# Fitting an antibody to an OmpR/PhoB-type domain

The surface this antibody Fv covers is a patch of helices, where leucines and a phenylalanine lie beside glutamates, bordered by loops and strands bearing histidine and charged side chains. It belongs to an OmpR/PhoB-type domain-containing protein from Vibrionaceae.

Target sequence: MKITLHHASLRLSIEGCSAIKPIQLTLSEFLVLEELLAHQGEHLTKHHLLKTGWPNSYVCDNALNMVIMSLRKKLLMLGGWIEISTIYRVGYSLHKN

Starting design: VH: QVQLQESGPGLVKPSETLSLTCTVSGFLSDSDEWHWVRQAPGKGLEWLGVIDLKGNTEYNTPFTSRLTISVDTSKNQFSLKLSSVTAADTAVYYCARQLFSVMDHWGQGTLVTVSS VL: EIVLTQSPDFQSVTPKEKVTITCRASQSVGFILHWYQQKPDQSPKLLIKHVAVLMSGIPSRFSGSGSGTDFTLTINSLEAEDAATYYCQQIYSYPWTFGQGTKLEIK

The predicted pose of the binder on its target:
Amino acid sequence: MKITLHHASLRLSIEGCSAIKPIQLTLSEFLVLEELLAHQGEHLTKHHLLKTGWPNSYVCDNALNMVIMSLRKKLLMLGGWIEISTIYRVGYSLHKN
Amino acid sequence: QVQLQESGPGLVKPSETLSLTCTVSGFLSDSDEWHWVRQAPGKGLEWLGVIDLKGNTEYNTPFTSRLTISVDTSKNQFSLKLSSVTAADTAVYYCARQLFSVMDHWGQGTLVTVSS
Amino acid sequence: EIVLTQSPDFQSVTPKEKVTITCRASQSVGFILHWYQQKPDQSPKLLIKHVAVLMSGIPSRFSGSGSGTDFTLTINSLEAEDAATYYCQQIYSYPWTFGQGTKLEIK
């Protein structure tokens, strides 16, 4: 099962299991998800993810929380094959189910 | 951690086929895509092409008739063949891994000289 | 094919100066542009992905900015170890292309 991030269109798709069409991402969602996918299974800090998703901006933790909530919803719409876990007092991790 | 190593002959005669292998230490991911990039002495980087685990390729336009990239997942290897070489194909050849949108790991490069 | 044109081709600089390297694309690449550093006899090293996201271990004196067709790599206080050739790369569409490179030397 191949996970594809379409960087020109900011879309997420999963090949091989779904008739579900690719899902649109915002820029910050794309950047955060790409980082989580590239570090699958690792615990990434909130600070790390904030710098990744908003590299030229100063945003509060709530911006990341909202992006994570949105990503969780979108990943469920693709069938729930990928899950983002909260790592209390650290940040987030991504796993394939 | 992922490491890549290029191997192959350092000297190739004009009109023959240049053949290189990149060996990957570590696991293969369905999301990995593997690139060849070259750099002629004193010149810039030139992207040659890419292959994924299914064997789908994209080649840079000048090389579409001469370049073949292939993958052998059982050996964790991908290969380059460039036919009908000339002195203009003398370069350091690099292999690199792309994970999603990032070419994050590069081999050390291997110099291939095309000379009689 | 998307052509990337860097400026300048070459710059001789004094340590602690601010250095700016530009990359101009022949058509929009959005934010899908990377910066590499290559020291003599070494493979390229990814410094910055997606215009502005520093890779792990890259000093904070490096920064990137821009969007669309005009991009900038900045080194705020040049160190001697930053002497290298710098390349921009677009991955917006195939074929992937690199800029021609900018060589920085230390005075």

Antibody residues are marked VH or VL and numbered sequentially along each chain. Every structure and outcome here comes from computation, and none from a binding experiment. Each step makes one or more replacements in the parent sequence, the best design up to that point.

## What does VL F31H do in CDR-L1?

It is predicted to strengthen binding, and it enters the parent sequence. The phenylalanine lies against target L10, L27 and F30, while histidine keeps only L27. Elsewhere, VH D30 gains a backbone hydrogen bond with target K2, VH S101 settles against target H7, and VL H50 loses its packing against target E34. The benefit may come from this wider adjustment more than from histidine itself.

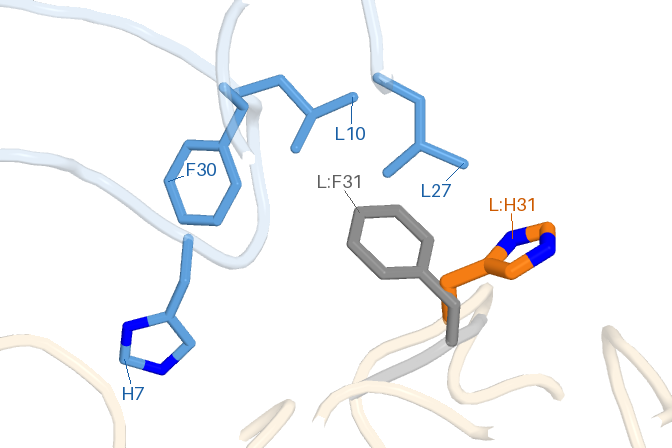
VL F31H, with the old side chain in gray, the new one in orange, and target H7, L10, L27 and F30 in blue. Throughout, dashed lines are the polar contacts of just the one model drawn; the discussion ignores those that don't recur across predictions.

## How does VH D30Y fare in CDR-H1?

It ranks far worse and is dropped. The aspartate has a backbone hydrogen bond with target K2, but the tyrosine variant cannot be placed reliably on the target, so no specific contact explains the result.

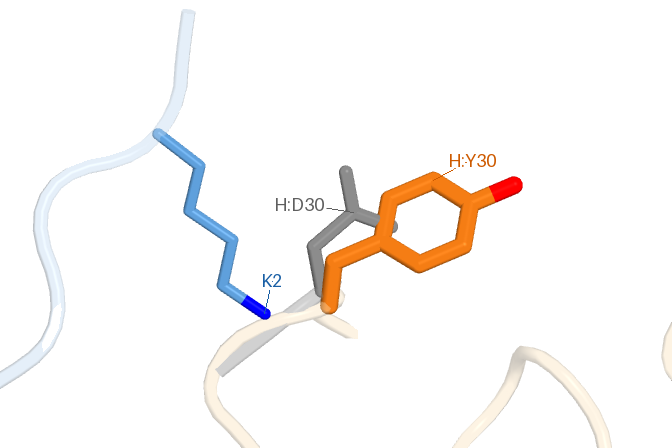
VH D30Y beside target K2.

## What about VH D30T?

The ranking hardly moves, and aspartate stays. Threonine gives up the backbone hydrogen bond and only grazes target K2, suggesting that neither that bond nor the negative charge is essential.

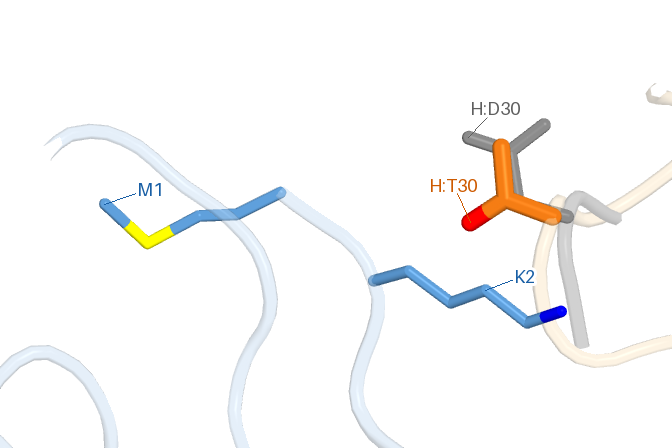
VH D30T with target M1 and K2.

## What follows from VL I32S in CDR-L1?

The predicted effect is positive, so serine is carried forward. Isoleucine rests against target H7, whereas serine just brushes H7 and A8. Meanwhile, target E34 gains a salt bridge from VL K49 and packing from VL H50. A smaller side chain may let these neighbors seat better on the helix.

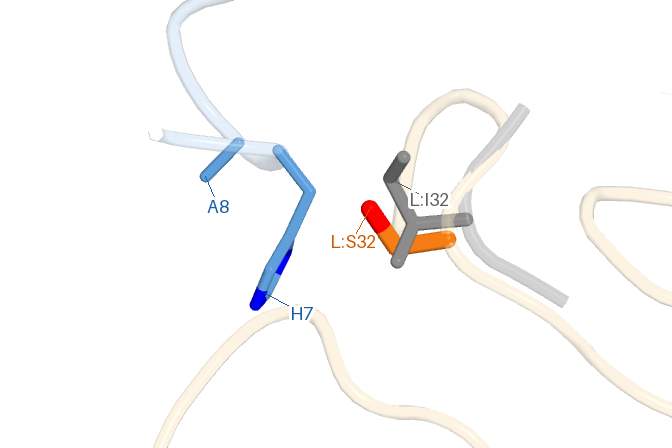
VL I32S next to target H7 and A8.

## How does VH D30E compare?

This replacement ranks better and is kept. In the current parent sequence the aspartate scarcely reaches target K2, while glutamate, one methylene longer, lies against it. Extra reach toward a positive lysine is a plausible reason, though no salt bridge appears.

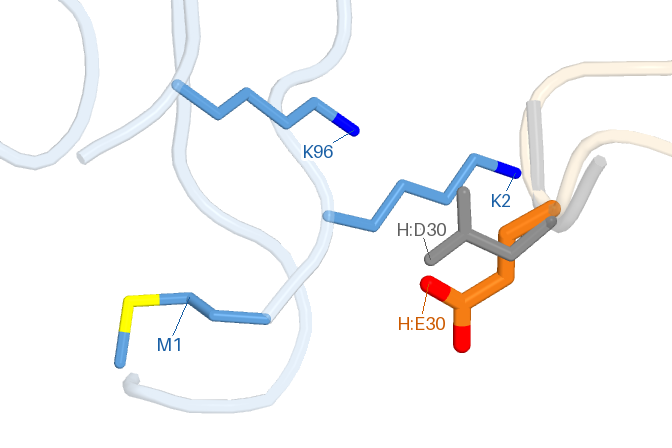
VH D30E with target M1, K2 and K96.

## What do VH S31D, D32E and E58K do together?

They are predicted to strengthen binding, and all three join the parent sequence. In CDR-H1, VH S31 only skims target K2 and I3, but aspartate forms a salt bridge with target K96. VH positions 32 and 58, the latter in CDR-H2, make no lasting target contact before or after. The new charge pair is an attractive explanation, but this step cannot separate the replacements.

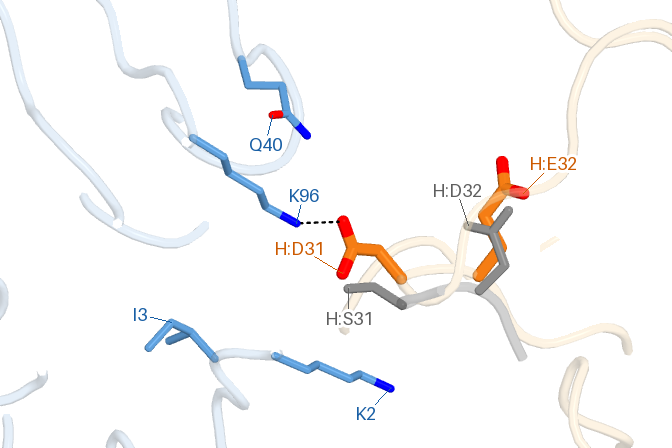
VH S31D and D32E with target K2, I3, Q40 and K96.

## What happens with VL S32E?

Predicted binding weakens sharply, so serine remains. Where serine lightly touches target H7 and A8, glutamate presses against H7 and hydrogen bonds to it. More contact is not always better: the cost of fitting a longer, charged group here probably outweighs the bond.

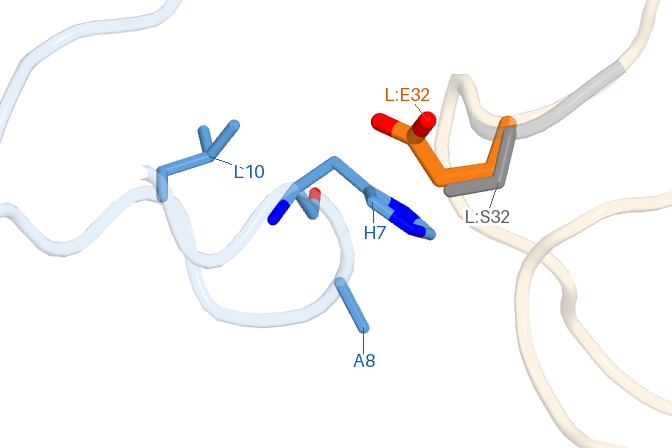
VL S32E near target H7, A8 and L10.

## Does VL Y92N matter in CDR-L3?

The predicted effect is neutral, and tyrosine is retained. Its ring lies on target A8, which asparagine hardly reaches. That contact with a small loop residue seems to contribute little.

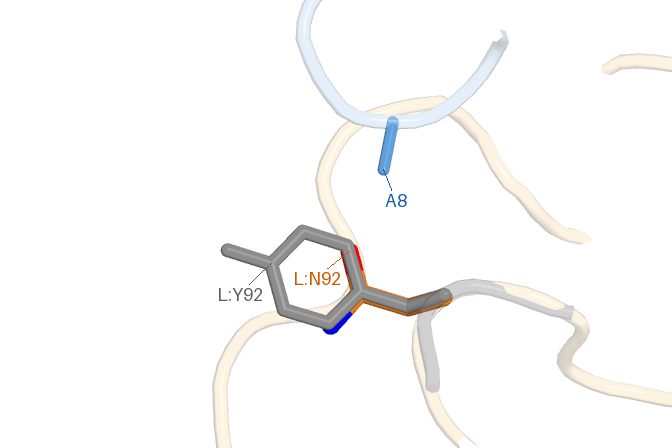
VL Y92N beside target A8.

## How do VL H31I, V53I and I91Y fare together?

The combination ranks far worse and is discarded. Each new residue keeps its predecessor's target partners: L27 for VL 31, L31, T52 and P55 for VL 53 in CDR-L2, and H7 for VL 91 in CDR-L3. Nearby, VL S32 gains a hydrogen bond to target H7, and VL H50 loses contact with target F30. Added bulk may disturb the fit, but these modest shifts do not clearly explain so large a drop.

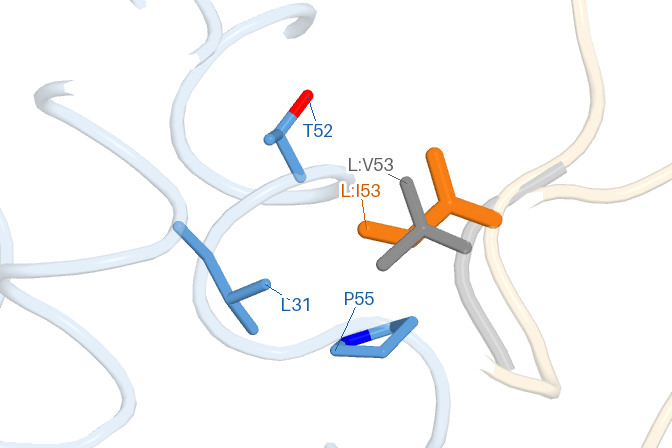
VL V53I with target L31, T52 and P55.

## What is the effect of VL Y92K?

It ranks about level with the parent sequence, which keeps tyrosine. Lysine lies against target A8 as the ring does, presumably using its hydrocarbon stem. Together with the asparagine result, this suggests a tolerant position.

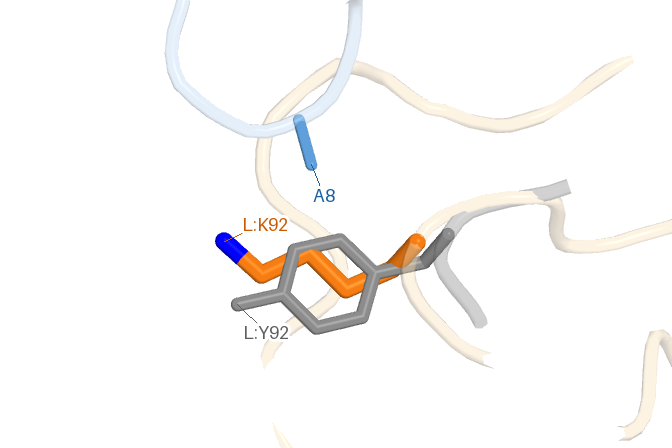
VL Y92K next to target A8.

## What comes of VH S101D with VL A52G and I91L?

The predicted effect is strongly negative, and none is kept. In the parent sequence, VH S101 in CDR-H3 touches target H7 and hydrogen bonds to target E34, VL A52 meets target P55, and VL I91 holds target H7 through packing and a backbone hydrogen bond. The variant has no dependable modelled position. Repulsion between the new aspartate and target E34 is plausible, though the other replacements may share the blame.

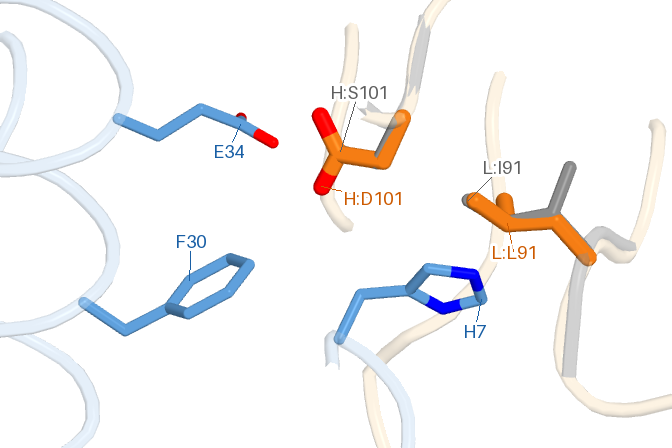
VH S101D and VL I91L laid onto the parent sequence's pose, with target H7, F30 and E34.

## Where does VL S32Y rank?

Far below the parent sequence, so serine stays. Serine sits just within reach of target H7 and A8, while the tyrosine variant's placement is uncertain. Crowding is a reasonable inference, since isoleucine and glutamate also rank below serine.

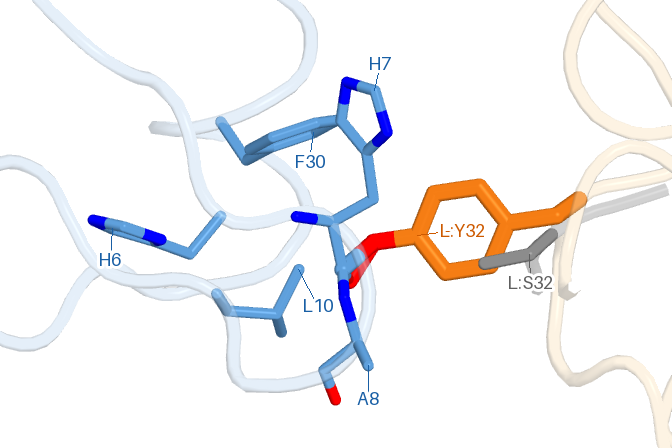
VL S32Y among target H6, H7, A8, L10 and F30.

## What does VH E30Y change?

Predicted binding is essentially unchanged, and glutamate remains. In this background both side chains only graze target K2. Tyrosine here ranks far worse in the earlier step, so its effect apparently depends on the surrounding sequence in a way the contacts do not reveal.

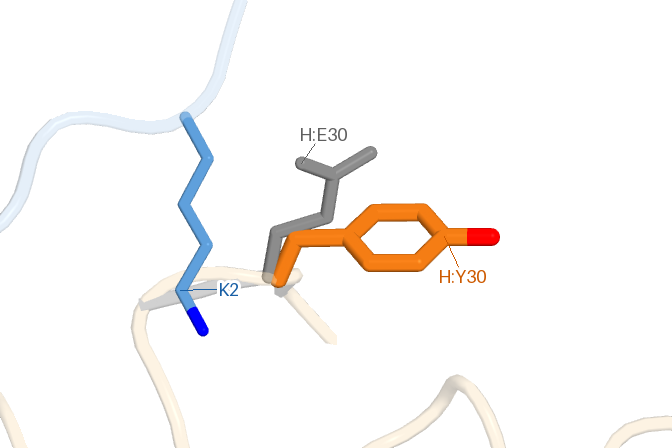
VH E30Y beside target K2.

## What happens on reverting with VL H31F?

The two versions rank about the same, and histidine is retained. Either ring rests on target L27, and phenylalanine does not recover its original contacts with target L10 and F30. Histidine's earlier advantage therefore also seems to depend on context.

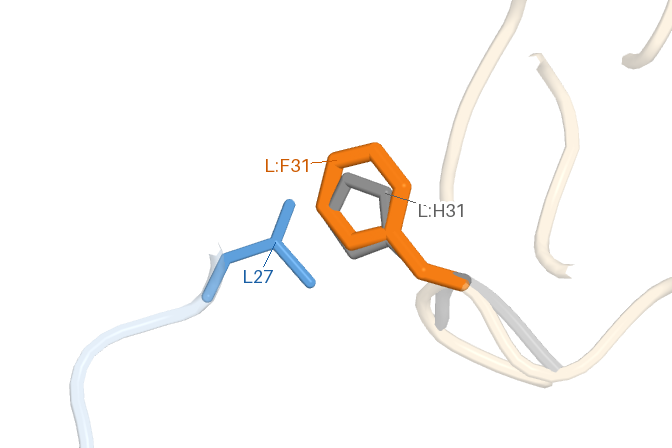
VL H31F with target L27.

## How do VH D31F, VH L99N and VL V53D combine?

They are predicted to weaken binding greatly and are set aside. They replace the aspartate paired with target K96, the CDR-H3 leucine against target A38, and the valine against target L31, T52 and P55. The new contacts cannot be read with confidence. Putting polar groups on largely nonpolar patches is probably costly, but no replacement is tested alone.

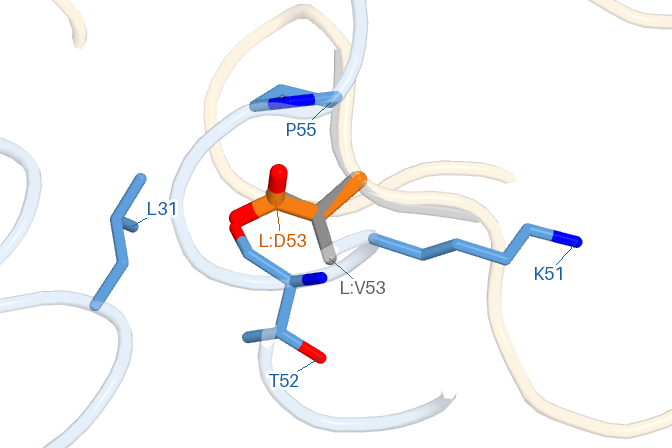
VL V53D laid onto the parent sequence's pose, with target L31, K51, T52 and P55.

## What about VH D31Y, F100V and S101K?

This set ranks far worse, leaving the parent sequence unchanged. Before the replacements, VH D31 pairs with target K96, VH F100 nestles among target L5, E34, L37 and A38, and VH S101 hydrogen bonds to target E34. No trustworthy arrangement emerges afterward. Valine may underfill the ring's site and lysine may be too long for the serine's, though their shares are unknown.

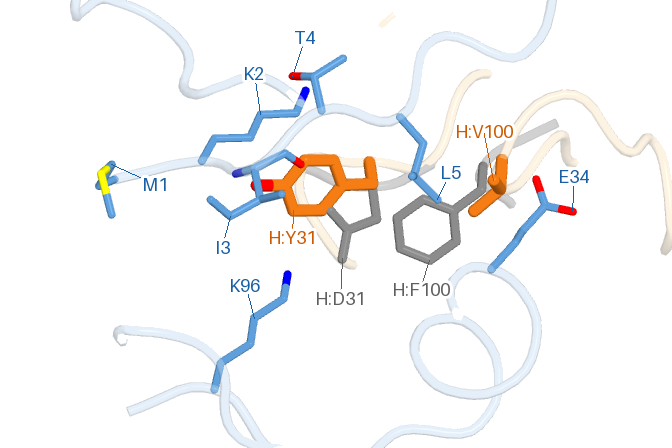
VH F100V and D31Y laid onto the parent sequence's pose, with target residues including K2, L5, E34 and K96.

## What does VH D31W do?

It makes little difference to the ranking, so aspartate stays. Tryptophan trades the salt bridge for packing against target K2, Q40 and K96, plus a hydrogen bond to the backbone of target I3. These contacts may compensate, or the salt bridge may simply matter little.

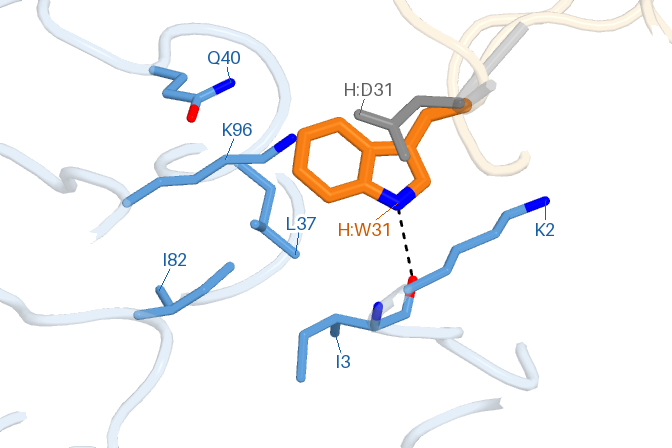
VH D31W with target K2, I3, L37, Q40, I82 and K96.

## The design with VH D30E, S31D, D32E and E58K, and VL F31H and I32S

These replacements give the best design overall, which ranks far better than the start and has a confidently predicted interface.

Final design: VH: QVQLQESGPGLVKPSETLSLTCTVSGFLSEDEEWHWVRQAPGKGLEWLGVIDLKGNTKYNTPFTSRLTISVDTSKNQFSLKLSSVTAADTAVYYCARQLFSVMDHWGQGTLVTVSS VL: EIVLTQSPDFQSVTPKEKVTITCRASQSVGHSLHWYQQKPDQSPKLLIKHVAVLMSGIPSRFSGSGSGTDFTLTINSLEAEDAATYYCQQIYSYPWTFGQGTKLEIK

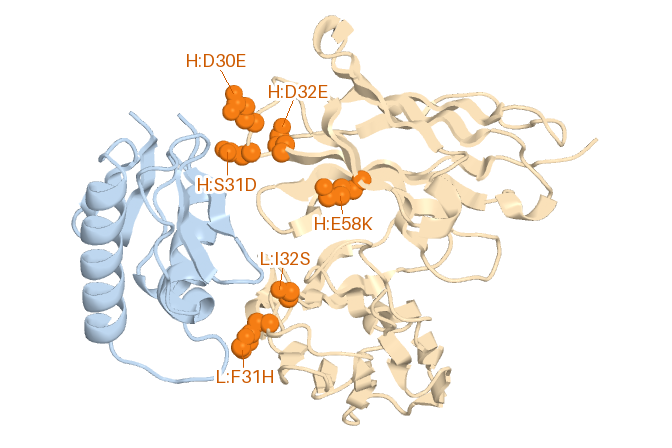
The final complex, with the target in pale blue, the binder in pale orange, and side chains that differ from the start as orange spheres.

## What this target wants from a binder

The predictions favor nonpolar side chains over the target's helices and adjoining loop: VH F100 against target L5, E34, L37 and A38, VH L99 against target A38, and compact VL A52 and V53 around target P55. Polar contacts complete the core. VH S101 and VL H50 hydrogen bond to target E34, VL I91 makes a backbone hydrogen bond with target H7, and VL K49 and VH K54 pair with target E35 and E15, respectively. These roles rest on modelled contacts and, for some positions, combined replacements.

The clearest single preference is for a small residue at VL 32 beside target H7, where serine outranks isoleucine, glutamate and tyrosine. The rim is more forgiving. Acidic residues at VH 30 and 31 suit the nearby target lysines, yet an aromatic at either ranks similarly in the final background. VL 31 accepts histidine or phenylalanine there, and VL 92 tolerates varied chemistry.

The predictions argue against bulk or negative charge at VL 32. More tentatively, they disfavor charge at VH 101, shrinking VH F100, polar groups at VH 99 or VL 53, and enlarging VL 53 and 91 together.